# Substitutions in a minibinder against iridescent virus protein 029R

The binder covers a surface of uncharacterized protein 029R from Invertebrate iridescent virus 6 where a largely hydrophobic strand runs between polar and charged side chains from nearby helices and loops.

Target sequence: MVERLGIAVEDRSPKLRKQAIRERFVLFKKNTERVEKYEYYAIRGQSIYINGRLSKLQSERYPKMIILLDIFCQPNPRNLFLRFKERIDGKSEWENNFTYAGNNIGCTKEMESDMIRIFNELDDEKRDV

Starting binder, 63 residues: NREIRRRLQELIRGFSRISTPMLFAAIALAEAFENDRSPEGVARTLARIEEYEAELRRLEAAQ

Predicted complex (target, then binder):
């Protein structure tokens, strides 16, 4: 009886495996009706909480959000958003092209692909090959 | 694995614009990949990526 109760649980219980709790980083574009100073948003947290938070943000505030990145970080990662800010602040060619307020990120549409590339490069730097 | 991660991110980004069910399916696949790197797990991930890439192309063409 208990084993059958665990088909969804069989992914969790009968195999007796604990899923690793991963830190997750999500970058999304708000796509609001009016152009905002901060058109992008970054969230991080334990993977199990992020889906609910994304669903809530989509349904309540940003129905047209587009997810640009959804990264399952390596164990014990240094904050990816902090590393992004440090990388930008150290580069004169990008200095002042990005603005921040809490989890919000502002940049021009033309810088979006550069932002995505930089986040990916930073994530790759912490990965084993 | 870097190539697999790039393909998964492209699926997530692509589906985010078109299909919420497929978006969450791609996110779940990315999570499954990070949690099972055995040869069997990687093979399943690659097969699913090919299926999802075909579905994304189909949905994009239908827009």
């Amino acid at each position: 009886m208990v084993e059958r109760l665990g088909i969804a649980v069989e992914d969790r219980s009968p195999k007796l495996r604990k899923q690793a709790i991963r830190e997750r980083f999500v970058l999304f574009k708000k796509n609001t009706e009016r152009v905002e100073k901060y058109e992008y948003y970054a969230i991080r947290g334990q993977s199990i909480y992020i889906n609910g938070r994304l669903s809530k943000l989509q349904s309540e505030r940003y129905p047209k959000m587009i997810i640009l990145l959804d990264i399952f970080c390596q164990p014990n990662p240094r904050n990816l958003f902090l590393r992004f800010k440090e990388r930008i602040d150290g580069k004169s060619e990008w200095e002042n092209n990005f603005t921040y307020a809490g989890n919000n990120i502002g940049c021009t549409k033309e810088m979006e692909s550069d932002m995505i590339r930089i986040f990916n490069e930073l994530d790759d730097e912490k990965r084993d090959v | 694995n870097r190539e697999i991660r790039r393909r998964l991110q492209e699926l997530i980004r692509g589906f985010s614009r078109i299909s919420t069910p497929m978006l969450f399916a791609a996110i779940a696949l990315a999570e499954a990949f990070e949690n099972d790197r055995s040869p069997e797990g990687v093979a399943r991930t690659l097969a699913r990526i090919e299926e999802y890439e075909a579905e994304l192309r189909r949905l994009e063409a239908a827009q």

The binder's first helix follows the target strand from Ile66 to Asp70 and reaches target Asp124 and Arg127. Its second helix covers target Asn51, Ile67, Phe72 and Arg22. All structures and effects here come from computation, not from experiment. Each design is made from the parent, meaning the best binder so far.

## Design 1: R13M and N35F

Binder Arg13, in the first helix, rests on target Leu68, while Asn35, at the end of the second, hydrogen-bonds to target Arg22. The modelled interface after both substitutions is plausibly a little more stable, and this design becomes the parent.

Met13 only grazes the strand. Phe35 lies against target Gln19 and Arg22, with a backbone hydrogen bond to Lys15. The ring's packing may help, but the two effects are not separated here.

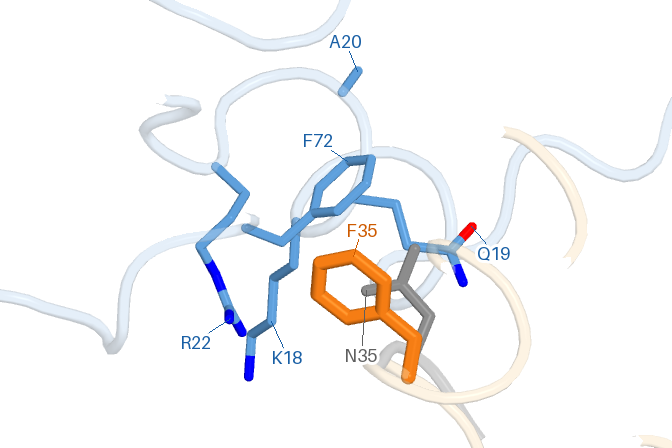
N35F beside target Gln19, Arg22 and Phe72, with the old side chain gray, the new one orange and target residues blue. Each close-up shows one of several predicted models, with close polar atoms joined by dashes; the discussion ignores those that don't recur across predictions.

## Design 2: R17L and E31S

Binder Arg17, in the first helix, contacts target Ile66, and Glu31, in the second, contacts target Phe72. Predicted effect on affinity: strongly detrimental. The parent stays.

No reliable placement of the binder emerges, so contacts cannot explain the loss, and either substitution could be responsible.

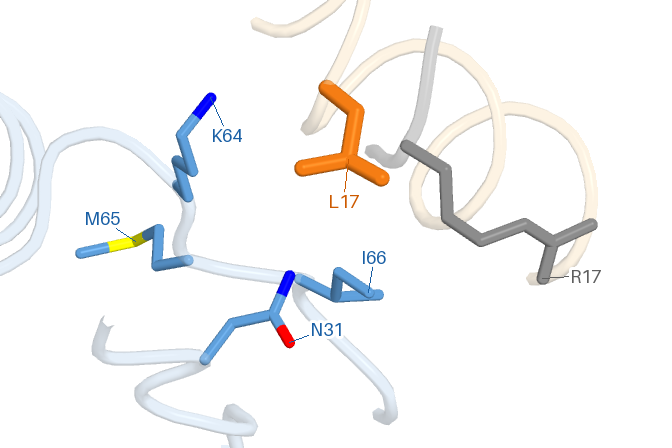
R17L with target Lys64, Met65 and Ile66.

## Design 3: Q9H and F35D

Binder Gln9, in the first helix, lies on target Leu69 and Asp70 and hydrogen-bonds to the latter's backbone. Binder Phe35 covers target Gln19 and Arg22. Relative to the parent, the pair is predicted to strongly disfavor complex formation and is dropped.

The binder docks differently, with His9 hydrogen-bonding to target Arg24 and Asp70, and Asp35 forming a salt bridge with target Arg22. These polar contacts apparently cannot replace the original arrangement.

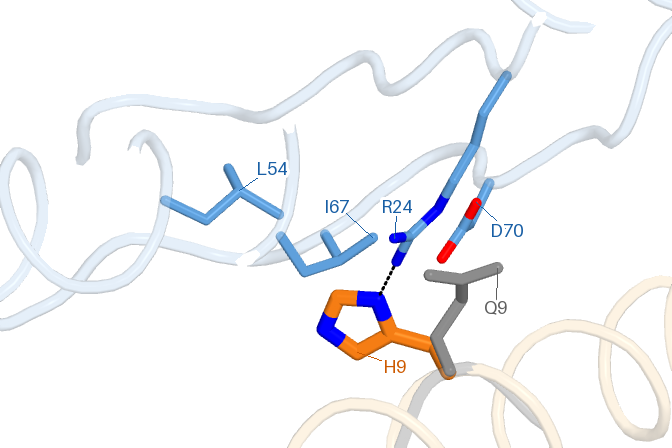
Q9H near target Arg24, Ile67 and Asp70, with the parent overlaid on the new pose.

## Design 4: L23A and F35E

Binder Leu23, in the second helix, touches target Ile67, and Phe35 meets target Gln19 and Arg22. In comparison to the parent, this binder shows a large predicted loss of affinity. Neither substitution is kept.

Its position on the target is too uncertain to support a structural explanation.

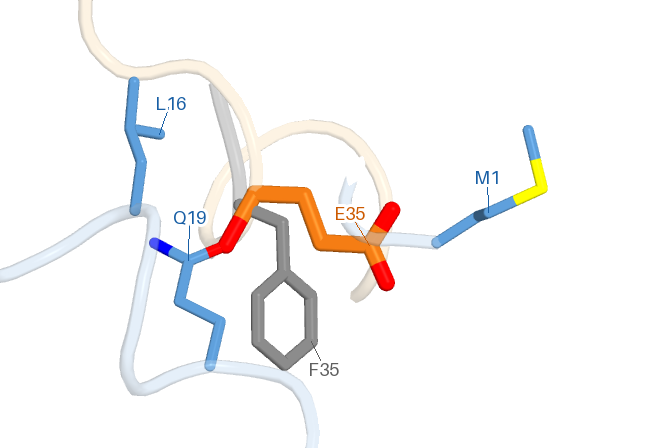
F35E near target Met1, Leu16 and Gln19, with the parent overlaid on the new pose.

## Design 5: M22L and L23A

Binder Met22, in the second helix, has no consistent target contact, while its neighbor Leu23 touches target Ile67. The computed interface is plausibly slightly more stable, and both substitutions carry forward.

Neither new residue holds a steady contact. The binder shifts, bringing Thr20 onto target Gln58 and moving Phe24 from target Asn51 to Leu54 and Ser55, so the benefit may be indirect. Ala23 is tolerated here, which casts suspicion on F35E in design 4, although Leu22 could be compensating.

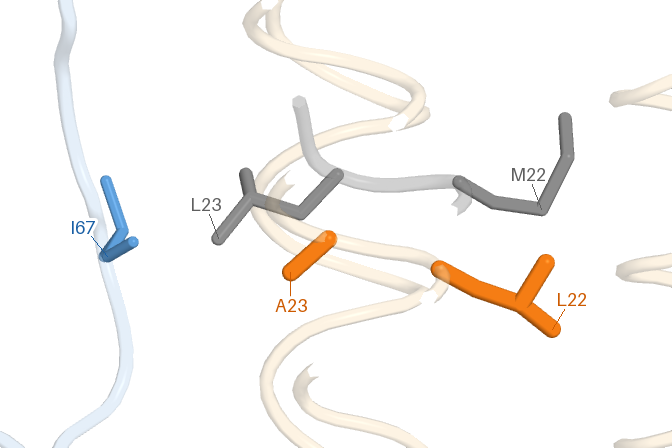
L23A and M22L with target Ile67.

## Design 6: F35R

In this parent, binder Phe35 sits against target Leu16, Gln19 and Phe72. Effect on affinity: essentially none expected. Phe35 stays.

Arg35 makes a backbone hydrogen bond to target Arg17. Binder Arg2 gains a salt bridge to target Asp128, while binder Glu34 loses one to target Arg22. These changes may offset each other, and an aromatic ring appears optional here.

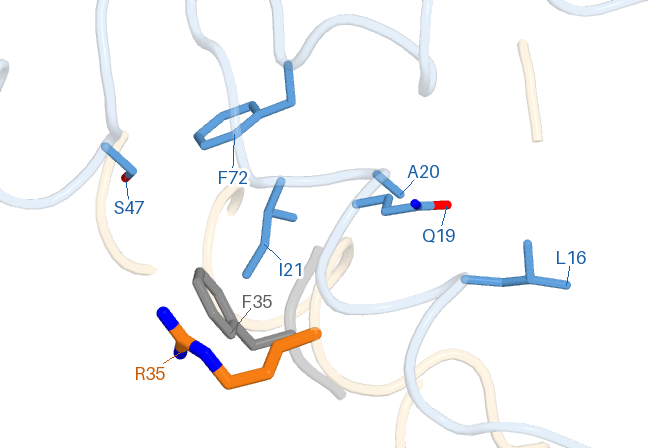
F35R with target Leu16, Gln19 and Phe72.

## Design 7: M13L

Binder Met13 leans on target Leu68. Relative to the parent, M13L probably disfavors complex formation in the model, and it is set aside.

Leu13 touches the same target residue, but binder Gln9 and Arg17 lose packing against target Asp70 and Ile66, respectively. A branched side chain may fit the strand less easily than a long, flexible one.

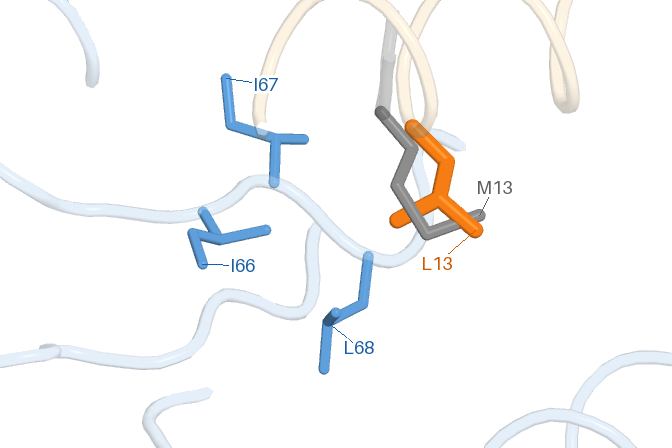
M13L with target Ile66, Ile67 and Leu68.

## Design 8: T20M

Binder Thr20, at the start of the second helix, contacts target Gln58. In comparison to the parent, the binder carrying T20M shows a predicted gain in affinity and takes its place.

Met20 keeps that contact and also reaches target Ile67. The longer nonpolar chain plausibly covers hydrophobic surface beyond threonine's reach. The pose shifts too: binder Arg5 gains a salt bridge to target Asp124, while binder Glu31 loses polar links to target Arg24 and Asn51.

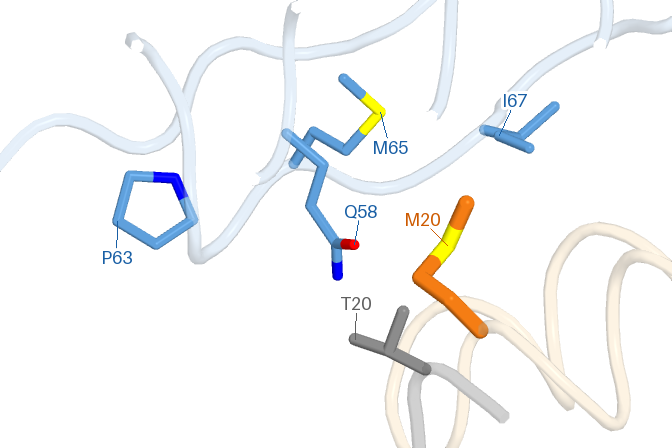
T20M with target Gln58, Met65 and Ile67.

## Design 9: Q9R and F35H

Binder Gln9 hydrogen-bonds to the backbone of target Asp70, and Phe35 rests on target Gln19 and Arg22. The predicted interface after these substitutions is plausibly less stable, so the parent stands.

In a shifted pose, Arg9 bonds to target Asn120 and Asp123 but approaches the positive Arg127. His35 packs against target Gln19 and bonds to its backbone. Leaving the strand and meeting a like charge may both be costly, though His35 could also contribute.

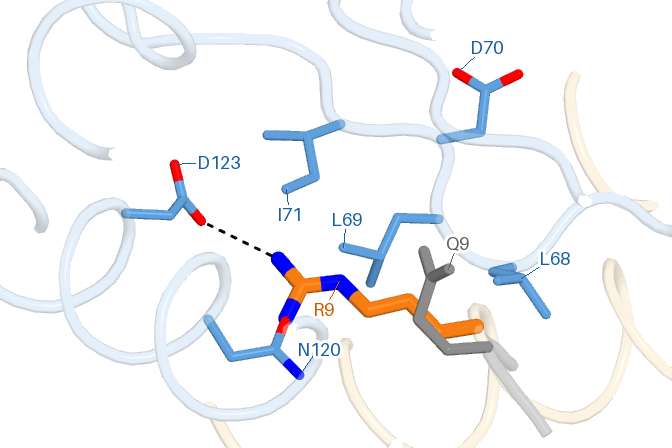
Q9R with target Asp70, Ile71, Asn120 and Asp123.

## Design 10: F24Y and F35N

Binder Phe24, in the second helix, lies against target Asn51 and Leu54, and Phe35 against target Gln19 and Arg22. Expected effect on affinity: about none. The parent is retained.

Tyr24 still touches target Asn51 and hydrogen-bonds to the backbone of Ser55, while Asn35 hydrogen-bonds to target Gln19 and Arg22. Polar bonds may make up for lost packing, or the substitutions may have opposing effects.

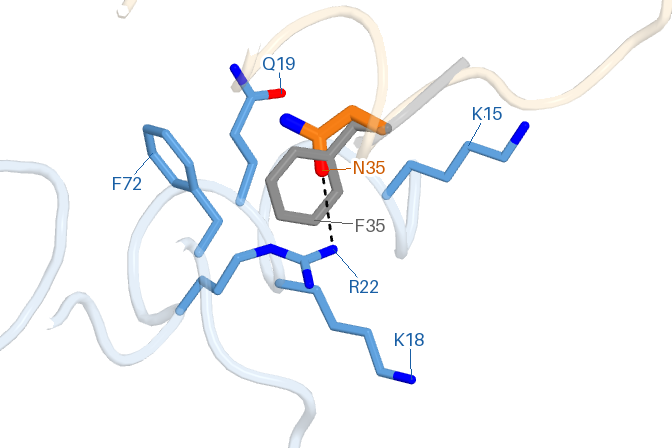
F35N with target Gln19, Arg22 and Phe72.

## Design 11: M13R

Binder Met13 now contacts target Ile67 and Leu68. Relative to the parent, restoring the starting arginine is predicted to slightly favor complex formation, and it is adopted.

Arg13 lies along target Leu68 and hydrogen-bonds to its backbone, while binder Ile27 regains target Phe72. Arginine plausibly suits this strand because its stem packs while its tip donates a bond that methionine and leucine cannot. This hints that N35F drove the gain in design 1, albeit in a different background.

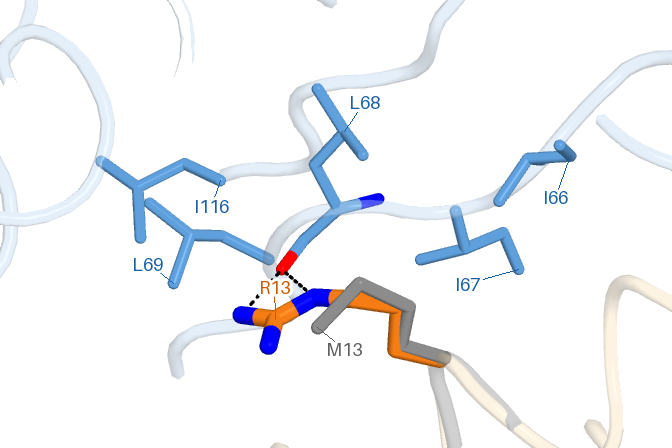
M13R with target Ile67, Leu68 and Leu69.

## Design 12: E34W

Binder Glu34, late in the second helix, forms salt bridges with target Arg22 and Arg127, hydrogen-bonds to Gln74 and touches Phe72. Compared with the parent, the E34W binder shows a computed loss of affinity and is discarded.

Trp34 packs against target Phe72, Cys73 and Gln74. Its bulk probably cannot replace a negative charge between two arginines.

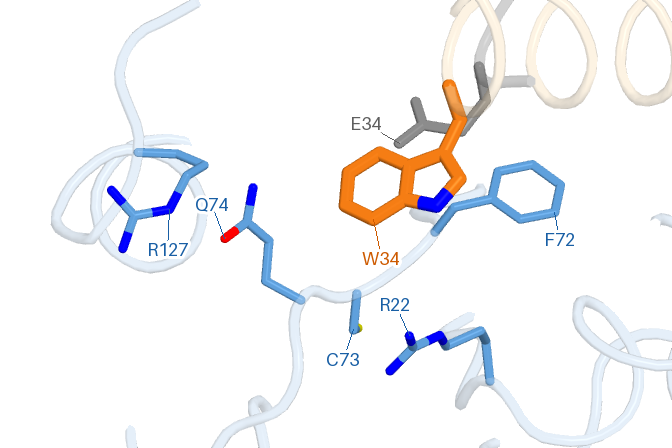
E34W with target Arg22, Phe72, Gln74 and Arg127.

## Design 13: F35A

Binder Phe35 covers target Gln19 and Arg22. The modelled interface after F35A is plausibly slightly less stable, so phenylalanine remains.

Ala35 touches target Lys15, Leu16 and Gln19, and binder Ile27 loses target Phe72. The small cost suggests that a larger side chain at position 35 contributes only modestly.

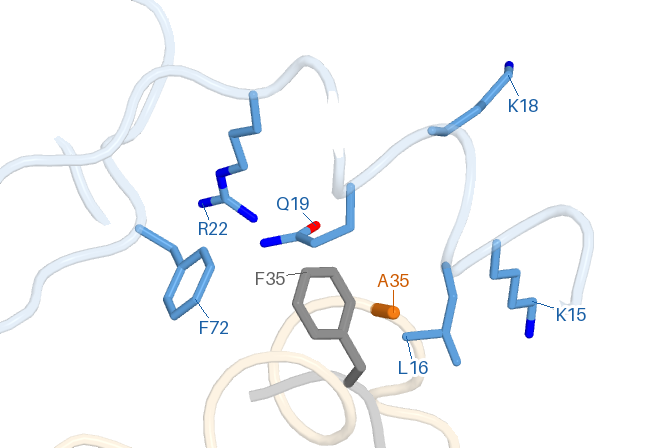
F35A with target Lys15, Leu16, Gln19 and Arg22.

## Design 14: S16E and F24G

Binder Ser16, in the first helix, nestles against target Ile66 and Ile67 and hydrogen-bonds to the latter's backbone. Binder Phe24 meets target Asn51 and Leu54. Relative to the parent, the pair seems to strongly disfavor complex formation in the model and is rejected.

The binder adopts another pose, with Glu16 engaging target Lys37 and Tyr38, and Gly24 merely brushing the area around target Gly102. Glutamate may be too large for the serine site, while glycine removes packing and tends to weaken helices. Either could displace the binder.

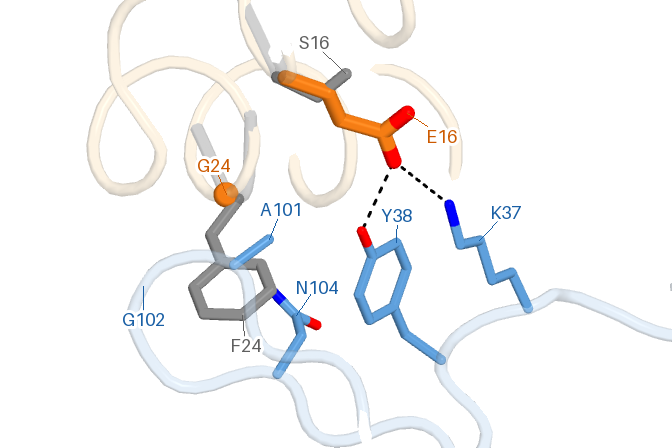
S16E and F24G near target Lys37, Tyr38 and Gly102, with the parent overlaid on the new pose.

## Design 15: E34D

Binder Glu34 links target Arg22, Arg127 and Gln74 while resting on Phe72. Predicted effect on affinity: detrimental. Glutamate stays.

Asp34 keeps both salt bridges and hydrogen-bonds to target Gln19, but no longer contacts target Phe72 or Gln74. Charge alone appears insufficient, and glutamate's extra methylene probably supplies useful reach and packing.

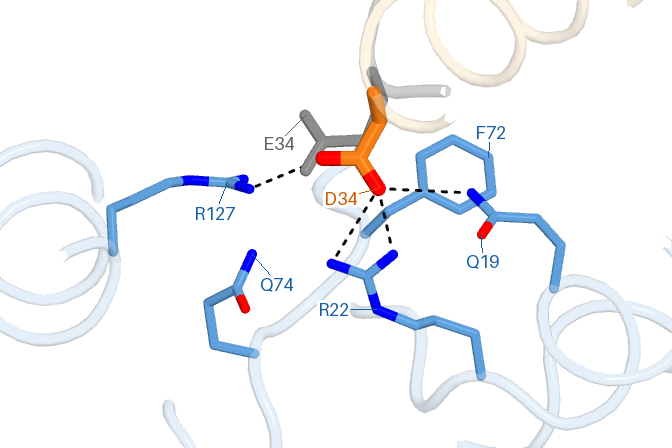
E34D with target Gln19, Arg22, Gln74 and Arg127.

## Design 16: R13L and F35E

Binder Arg13 packs against target Leu68 and bonds to its backbone, while Phe35 contacts target Gln19 and Arg22. In comparison to the parent, this binder shows a predicted loss of affinity and is not kept.

Leu13 retains the packing without the hydrogen bond, and Glu35 touches target Leu16, Gln19 and Ile21. The pose shifts, and binder Arg2 and Arg5 lose their salt bridges to target Asp124. These missing polar links may explain the loss, which cannot be assigned to one substitution.

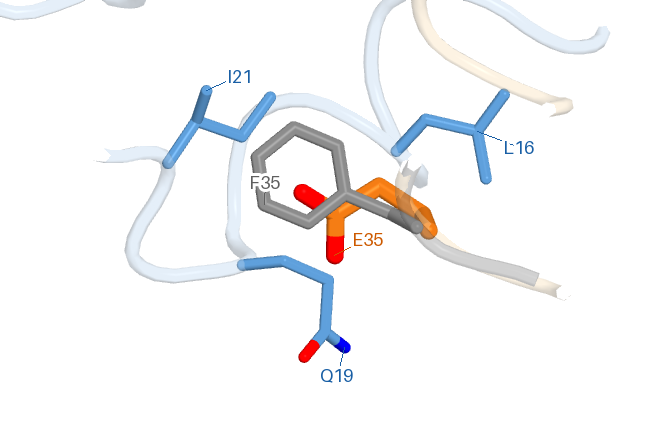
F35E near target Leu16, Gln19 and Ile21, with the parent overlaid on the new pose.

## T20M, M22L, L23A and N35F together

Design 11 is the best overall. With these four net substitutions, it is predicted to bind far better than the starting binder, and its interface is modelled with confidence.

Final sequence: NREIRRRLQELIRGFSRISMPLAFAAIALAEAFEFDRSPEGVARTLARIEEYEAELRRLEAAQ

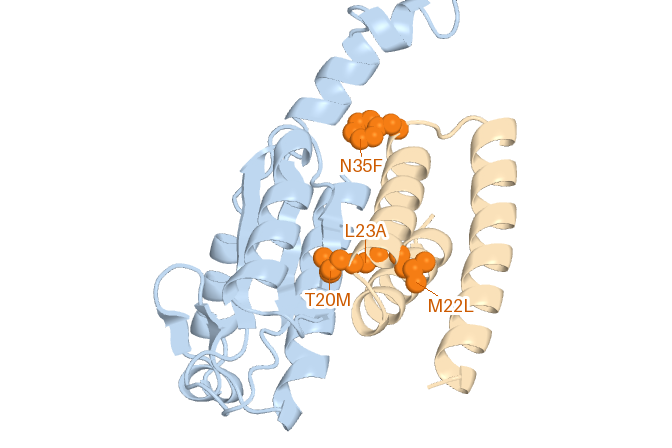
The final complex, with the target pale blue, the binder pale orange and side chains that differ from the start as orange spheres.

## What the predictions favor

Along the target strand, the predictions favor side chains that both pack and hydrogen-bond to the backbone: binder Gln9, Arg13 and Ser16, facing target Asp70, Leu68 and Ile67, respectively. Of these positions, only 13 is tested alone. Nearby, binder Arg2 and Arg5 pair with target Asp124.

On the binder's second helix, the clearest preferences are a long nonpolar Met20 reaching target Ile67, and Glu34 between target Arg22 and Arg127. Binder Phe24 and Ile27 add hydrophobic packing. Position 35 is more permissive, with phenylalanine about equal to arginine and slightly ahead of alanine.

The predictions argue against shortening binder Glu34 or trading its charge for bulk, and probably against leucine at 13. Acidic residues at 35, and changes at 9, 16, 17 or 31, also warrant caution, as does glycine at 24, though each appears only alongside another substitution.